The target is a DUF222 domain-containing protein from Mycobacterium, possibly just one domain of it, and the binder is a 72-residue minibinder with three helices.

Target sequence: MDGPAAGTDRREAEHFLLLLAQICKRTNLQIVSYQRAVDAAVAAGRHQQACELRELMGMTRQDREILADLIDRLQVSADVSVAEERDPAGCHEGSRVRLRP

Starting design: MSAEELEKIIKEQDKDIKEFKKAAKKVKKGEFSPENAKIIAEALKFVGEMFARVSEAGKKFAKYIRELLKDQ

Folding the sequences together gives this model.
């Protein structure tokens, strides 16, 4: 499995993508929990607490957006590395790929 | 419902963030392309900053939920 360097790089990138996706998933769960807590606080007449919970929820939504951007950027970067493999020494000739029409 | 559910989510988030930091530390061996390494370094910085906020927010939120449940 220690094949081309690009294969190792992609495997490592996929590992980090998995970790970031899991962090993002839990961030989504936090947002849901905050929404439920806001609703409960309002129902209990605890409007100051509801306001603070909305603030936490807003910050958590911002975190989710940044995580999604990082995930997307890493995915694109990993895909570019795969695309560049078409330019290795092989592209040097494209050679007898004309196997048969 | 509950403060316990959120506390569990936050504890597992903390664990996941620590796992990310451990994996990023191993990258020191230069196994990444420069482009991927740059994105991972940016992610490491953000994830570290998020970790502090998630821990603090979780404690605050759990406290609020417990107070709400006492009233009920």
């Amino acid at each position: 499995m220690d094949g081309p360097a690009a294969g190792t790089d992609r495997r490592e990138a996929e590992h980090f993508l998995l970790l970031l996706a899991q962090i993002c998933k839990r961030t989504n769960l936090q947002i849901v929990s905050y929404q439920r807590a806001v609703d409960a606080a309002v129902a209990a007449g605890r409007h100051q607490q509801a306001c603070e919970l909305r603030e936490l929820m807003g910050m958590t939504r911002q975190d989710r957006e940044i995580l999604a951007d990082l995930i997307d950027r890493l995915q694109v970067s990993a895909d570019v590395s795969v695309a560049e493999e078409r330019d290795p020494a092989g592209c040097h000739e494209g050679s007898r790929v004309r196997l048969r029409p | 419902m509950s403060a316990e559910e959120l506390e569990k989510i936050i504890k597992e988030q903390d664990k996941d963030i620590k796992e990310f930091k451990k994996a990023a530390k191993k990258v020191k061996k230069g196994e990444f392309s420069p482009e991927n390494a740059k994105i991972i370094a940016e992610a490491l910085k953000f994830v570290g900053e998020m970790f502090a906020r998630v821990s603090e927010a979780g404690k605050k939120f759990a406290k609020y939920i417990r107070e709400l449940l006492k009233d009920q």

The binder's first two helices lay F20, I39, I40, A43 and F46 against a hydrophobic stretch of the target that includes F16, L20, I23, L70 and L74. Around it, binder E12 and D16 form salt bridges with target R26, binder E42 with target R73, and binder R53 with target D63. The third helix reaches target Y34, A37 and L53.

All structures and binding outcomes here come from computation, and none has been measured. Each step mutates the current lead, initially the starting design, and its mutations carry forward only if predicted binding improves.

## Step 1: I9L+F61M

Does I9L+F61M do anything to predicted binding at all? Not really, it is neutral. Binder position 9 shifts from target L29 to Q30. In the third helix, M61 keeps target L53 but loses the ring's contacts with S33, Y34 and A37, which suggests that this packing is dispensable.

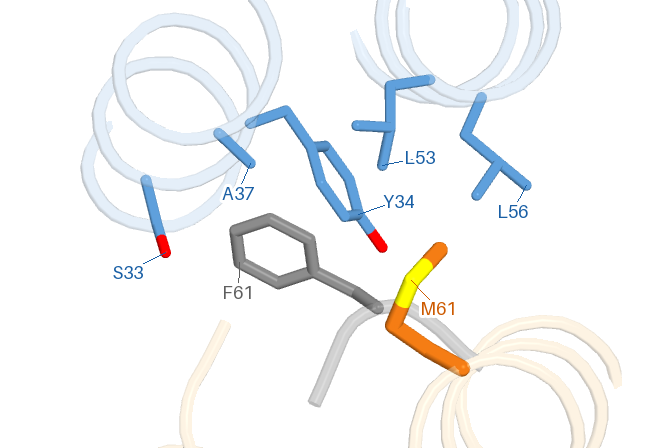
F61M beside target S33, Y34, A37, L53 and L56, with the old side chain gray, the new one orange and target residues blue. Throughout, dashed lines are the polar contacts of just the one model drawn; the description keeps to bonds found in a majority of the models.

## Step 2: D14N

Is the D14N variant predicted to bind less well than the current lead? No, it is predicted to bind better, and it becomes the lead. Neither side chain at this first-helix position touches the target steadily. Elsewhere, binder I10 gains target Q30 and binder M50 gains target I23. Removing a negative charge may help the helix settle, but any effect is indirect.

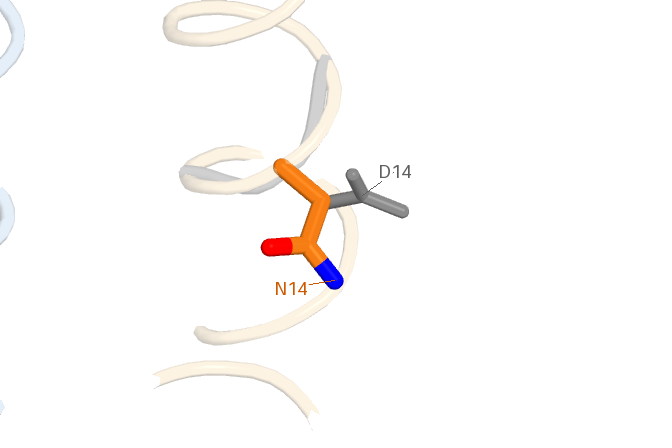
D14N, with no target residue close enough to be drawn.

## Step 3: A24N+A43Y

Is predicted binding gained or reduced with A24N+A43Y? It is sharply reduced, and no reliable bound arrangement emerges. In the lead, binder A24 rests on target F16 and binder A43 on target L70. A polar amide or a bulky ring could disrupt such close hydrophobic packing, but this pair cannot show which is responsible.

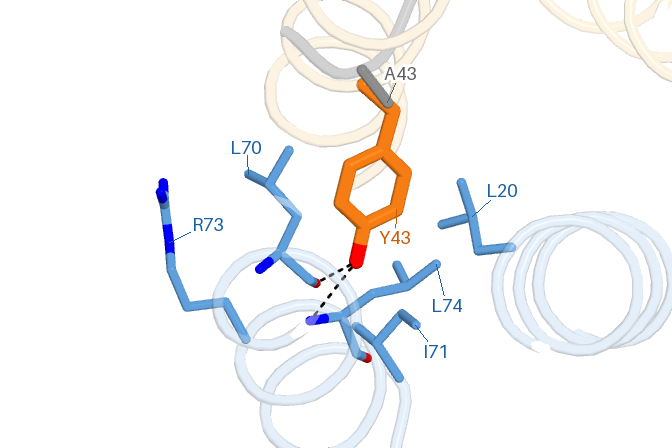
A43Y with target L20, L70, I71, R73 and L74.

## Step 4: I39W+F61I

Does I39W+F61I alter predicted binding? Not appreciably. Binder I39 lies against target R73 and L74, whereas W39 spreads across F16, L20, L70 and L74 and hydrogen-bonds to the L70 backbone. Binder I61 trades target A37 for L56. Meanwhile binder F20, F32 and N36 lose some packing, possibly cancelling what the tryptophan adds.

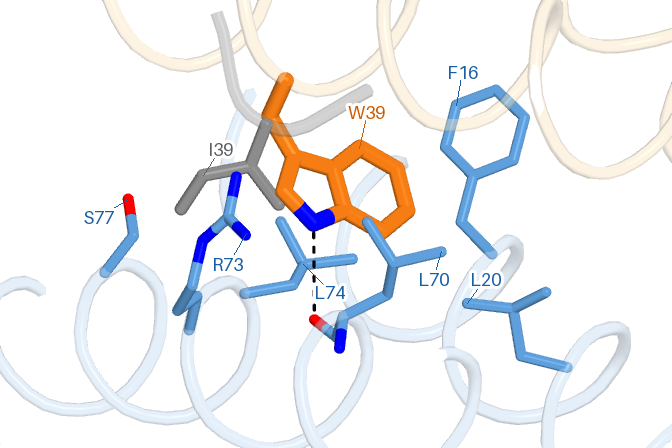
I39W among target F16, L20, L70, R73, L74 and S77.

## Step 5: A24L

Should A24L be expected to bind less well than the current lead? Yes, weaker binding is expected. Leucine meets target F16 just as alanine does, while binder F32 loses target A13 and binder A43 gains target L20. The contacts give no clear cause, though the larger side chain may crowd F16.

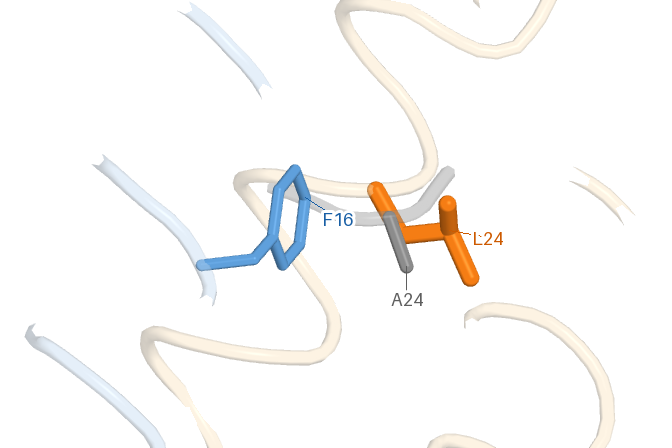
A24L next to target F16.

## Step 6: F46H

Is modelled binding gained or reduced with F46H? Neither, it is about the same. Binder F46 covers target D63, I66, L67 and L70, and the more polar histidine keeps only I66. New contacts elsewhere, including binder V47 on target I23 and a hydrogen bond from binder Q13 to target Q30, may compensate.

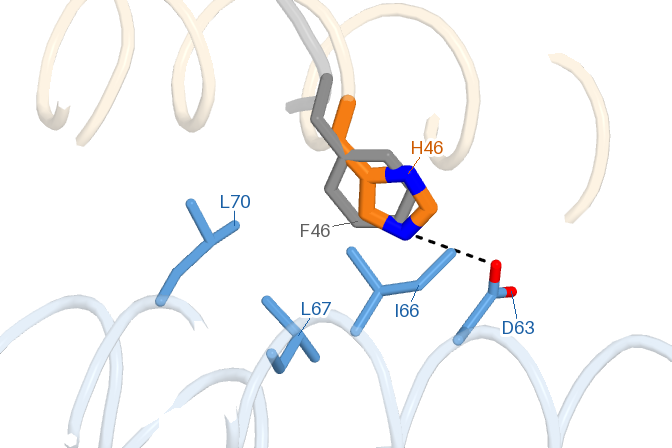
F46H facing target D63, I66, L67 and L70.

## Step 7: N36D

Does N36D make any difference to predicted binding? Very little. Binder N36, at the start of the second helix, hydrogen-bonds to target D9 and S77 and touches L74. Aspartate keeps S77 and L74 but replaces the bond to D9 with a nearby like charge. That repulsion seems tolerable, perhaps because water screens it at the rim.

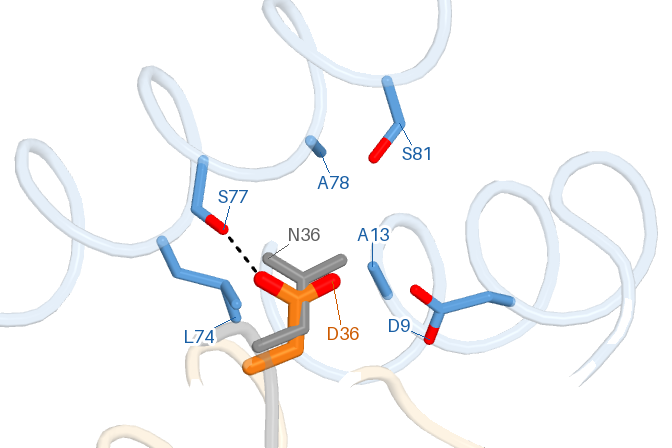
N36D near target D9, L74, S77 and A78.

## Step 8: A43R+F61V

Is weaker binding predicted for A43R+F61V? Yes, predicted binding is far weaker, and the model cannot place the binder with confidence. A long, charged arginine replaces the methyl group against target L70, and valine replaces the ring on target Y34, A37 and L53. Since binder position 61 has already accepted other residues, suspicion falls on A43R, although it is not isolated.

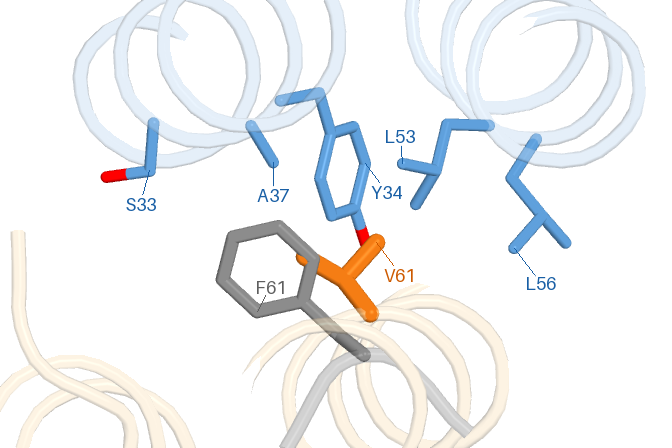
F61V with target S33, Y34, A37, L53 and L56.

## Step 9: F32M+V54I

Is predicted binding gained or reduced with F32M+V54I? Neither. In the binder's loop, M32 keeps target E12 and F16 but gives up D9 and A13. Binder I54 packs against target Q30, which valine only grazes, while binder I10 loses Q30. The exchanges appear to balance.

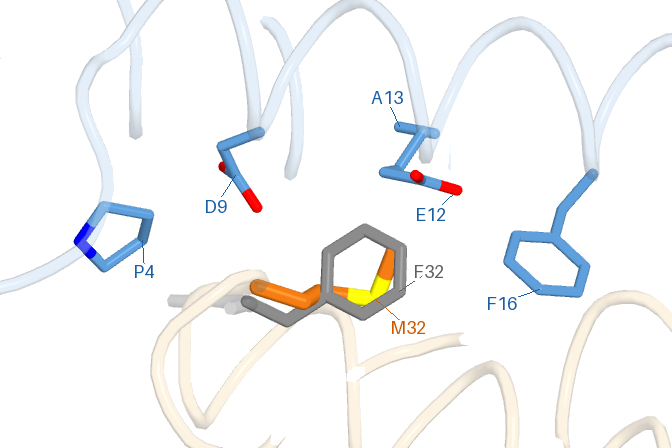
F32M beside target D9, E12, A13 and F16.

## Step 10: I39T+F61W

Does I39T+F61W do anything to modelled binding? No, it is roughly neutral. Binder T39 keeps target L74 and swaps R73 for L70. Binder W61 moves off target Y34 and A37 onto E52 and L56, retaining L53, and binder K60 gains a salt bridge with target E52. Both mutated positions seem to accept widely different sizes.

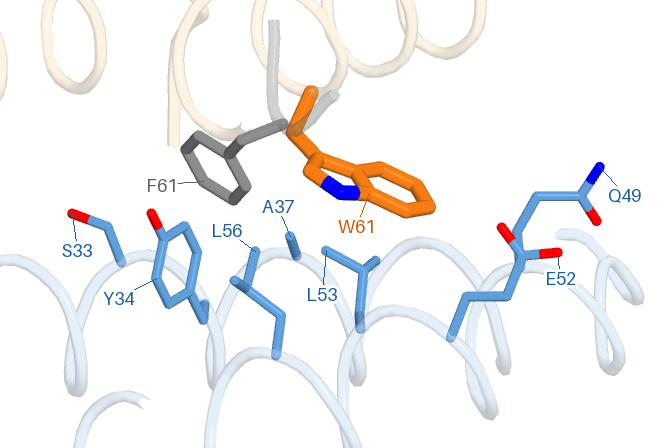
F61W among target Y34, A37, E52, L53 and L56.

## Step 11: A43E

Is A43E expected to bind less well than the current lead? Yes, far less well, with no dependable model of the complex. This mutation isolates binder position 43, where glutamate would push a larger, charged group against target L70. Tyrosine and arginine here accompany similar collapses, so the likeliest common explanation is a lack of room.

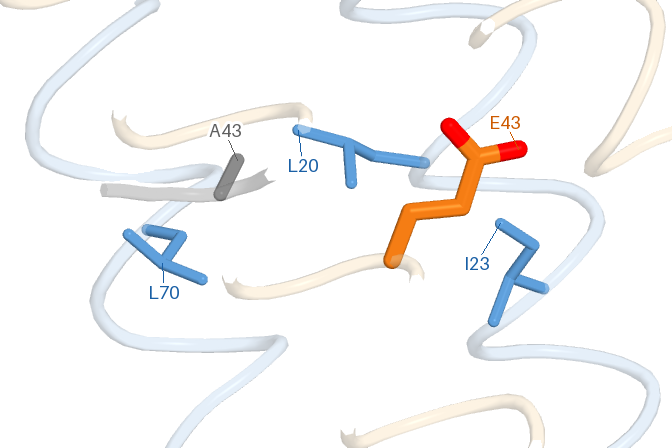
A43E, laid onto the earlier design's pose, with target L20, I23 and L70.

## Step 12: D16E+F46H

Is predicted binding gained or reduced with D16E+F46H? It is gained, and this variant becomes the lead. The longer binder E16 keeps the salt bridge to target R26 and also reaches Q22, although binder E12 loses its own bridge to R26. Binder H46 gives up target L70 but hydrogen-bonds to D63. F46H alone is neutral in step 6, so the gain probably needs D16E, by itself or in partnership.

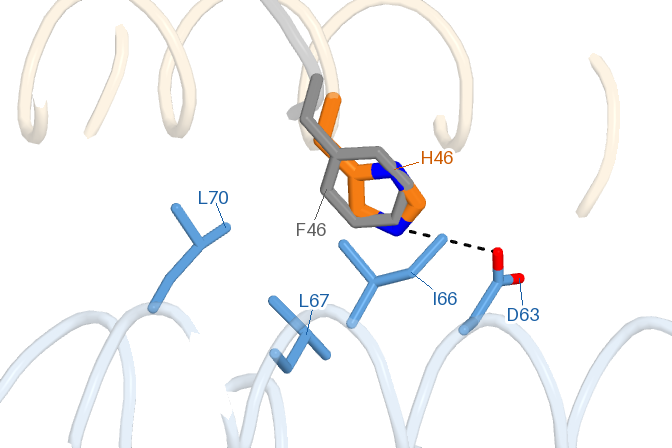
F46H alongside target D63, I66, L67 and L70.

## Step 13: H46M

Does H46M change predicted binding at all? Not really. Binder M46 cannot keep the hydrogen bond to target D63, but it packs against D63, I66 and L67 and recovers L70. Where an acid borders hydrophobic residues, a polar bond and extra packing appear to be worth about the same.

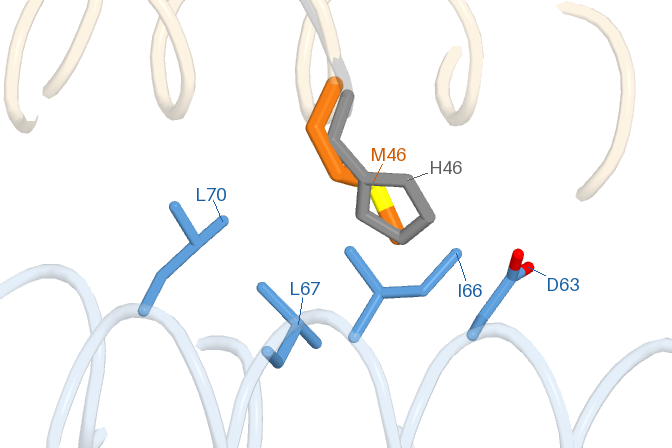
H46M against target D63, I66, L67 and L70.

## Step 14: V54F+K60E

Would V54F+K60E be expected to bind less well than the current lead? No, better binding is expected, and both mutations carry forward. Binder F54 only brushes target Q30, as valine does, and E60 loses the lysine's contact with target L56. The gains lie along the first helix: binder E16 and E19 hydrogen-bond to target Q22 and H15, respectively. The binder may sit differently, but local contacts do not explain the improvement, and neither mutation can be credited alone.

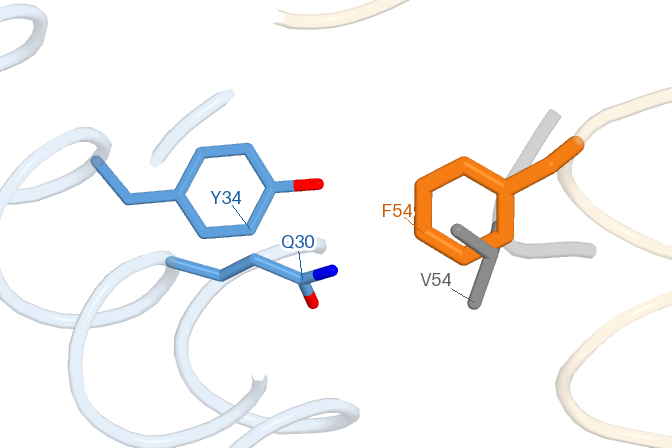
V54F near target Q30 and Y34.

## Step 15: E35T+L44Q

Is modelled binding gained or reduced with E35T+L44Q? Reduced. Binder position 35 hardly reaches target S77 either way. Binder L44 packs against target F16, a contact that the polar glutamine loses, and the hydrogen bonds to target Q22 and H15 also disappear. L44Q is the more plausible cause, though it is not tested alone.

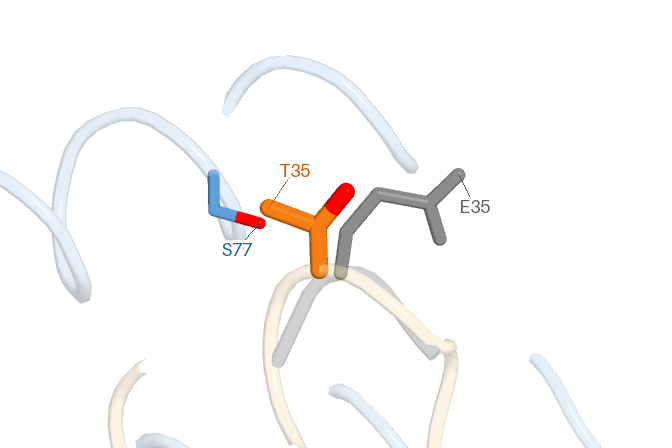
E35T near target S77.

## Step 16: V47Y

Does V47Y do anything to predicted binding? Yes, it weakens it. Tyrosine still touches target I23, but binder F51 loses I23 and binder F20 loses target L20. The large ring probably pushes its neighbours off hydrophobic surface that the compact valine lets them share.

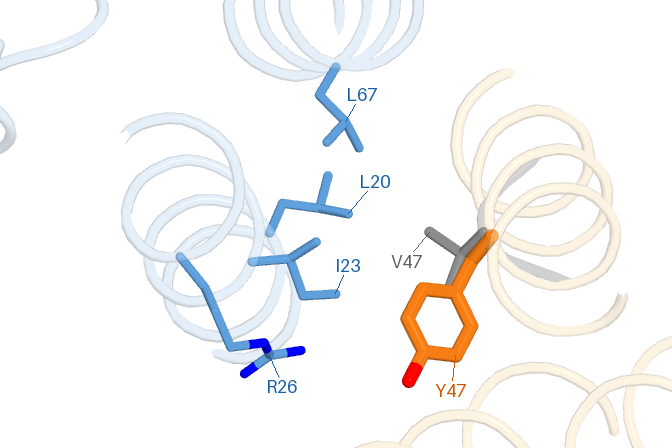
V47Y among target L20, I23, R26 and L67.

## Step 17: E12Q+S33R

Is weaker binding expected from E12Q+S33R? No, comparable binding is predicted. Binder E12 again has a salt bridge to target R26 in the current lead, and Q12 replaces it with a hydrogen bond. In the loop, binder R33 keeps its backbone bond to target D9, loses the serine's side-chain bond, and reaches target S81 and the S77 backbone. These polar rim contacts seem largely interchangeable.

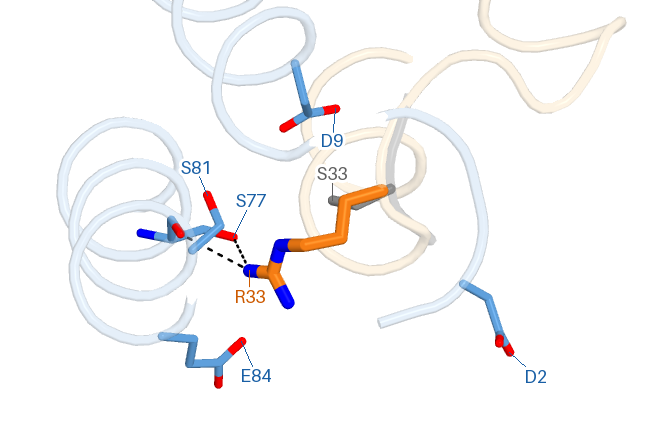
S33R with target D9, S77, S81 and E84.

## What this target wants

The best design is the lead from step 14, carrying D14N+D16E+F46H+V54F+K60E, and it is predicted to bind far better than the starting design.

Final design: MSAEELEKIIKEQNKEIKEFKKAAKKVKKGEFSPENAKIIAEALKHVGEMFARFSEAGKEFAKYIRELLKDQ

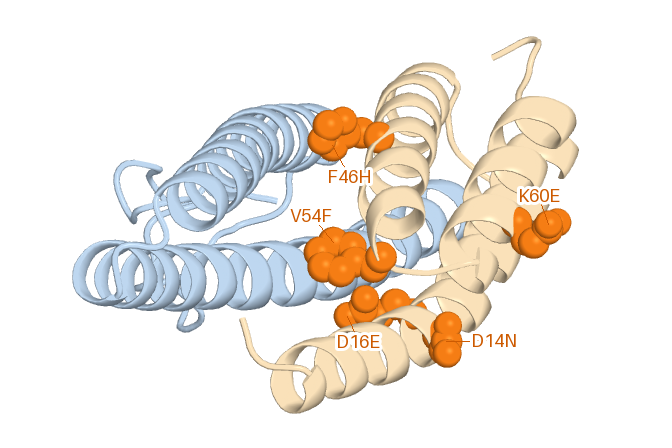
The whole final complex, with the target pale blue, the binder pale orange and side chains that differ from the start as orange spheres.

The predictions favor a closely fitted hydrophobic centre. Binder F20, I40, A43, L44, V47, M50 and F51 together cover target F16, L19, L20, I23, L67, L70 and L74. Alanine is favored at binder positions 43 and 24, compact valine at 47, and probably a hydrophobic side chain at 44.

Around that centre, the models favor complementary polar groups: binder E12 and E16 at target R26, with E16 also reaching Q22, binder E42 at target R73, and binder H46 and R53 at target D63. Binder positions 12, 32, 33, 36, 39, 46 and 61 tolerate substitution, and the third helix makes no steady contact in the final model. Neutral asparagine is favored over aspartate at binder position 14, away from the interface.

The predictions argue most strongly against bulk or charge at binder position 43, and also against enlarging 24 or 47 and probably against making 44 polar.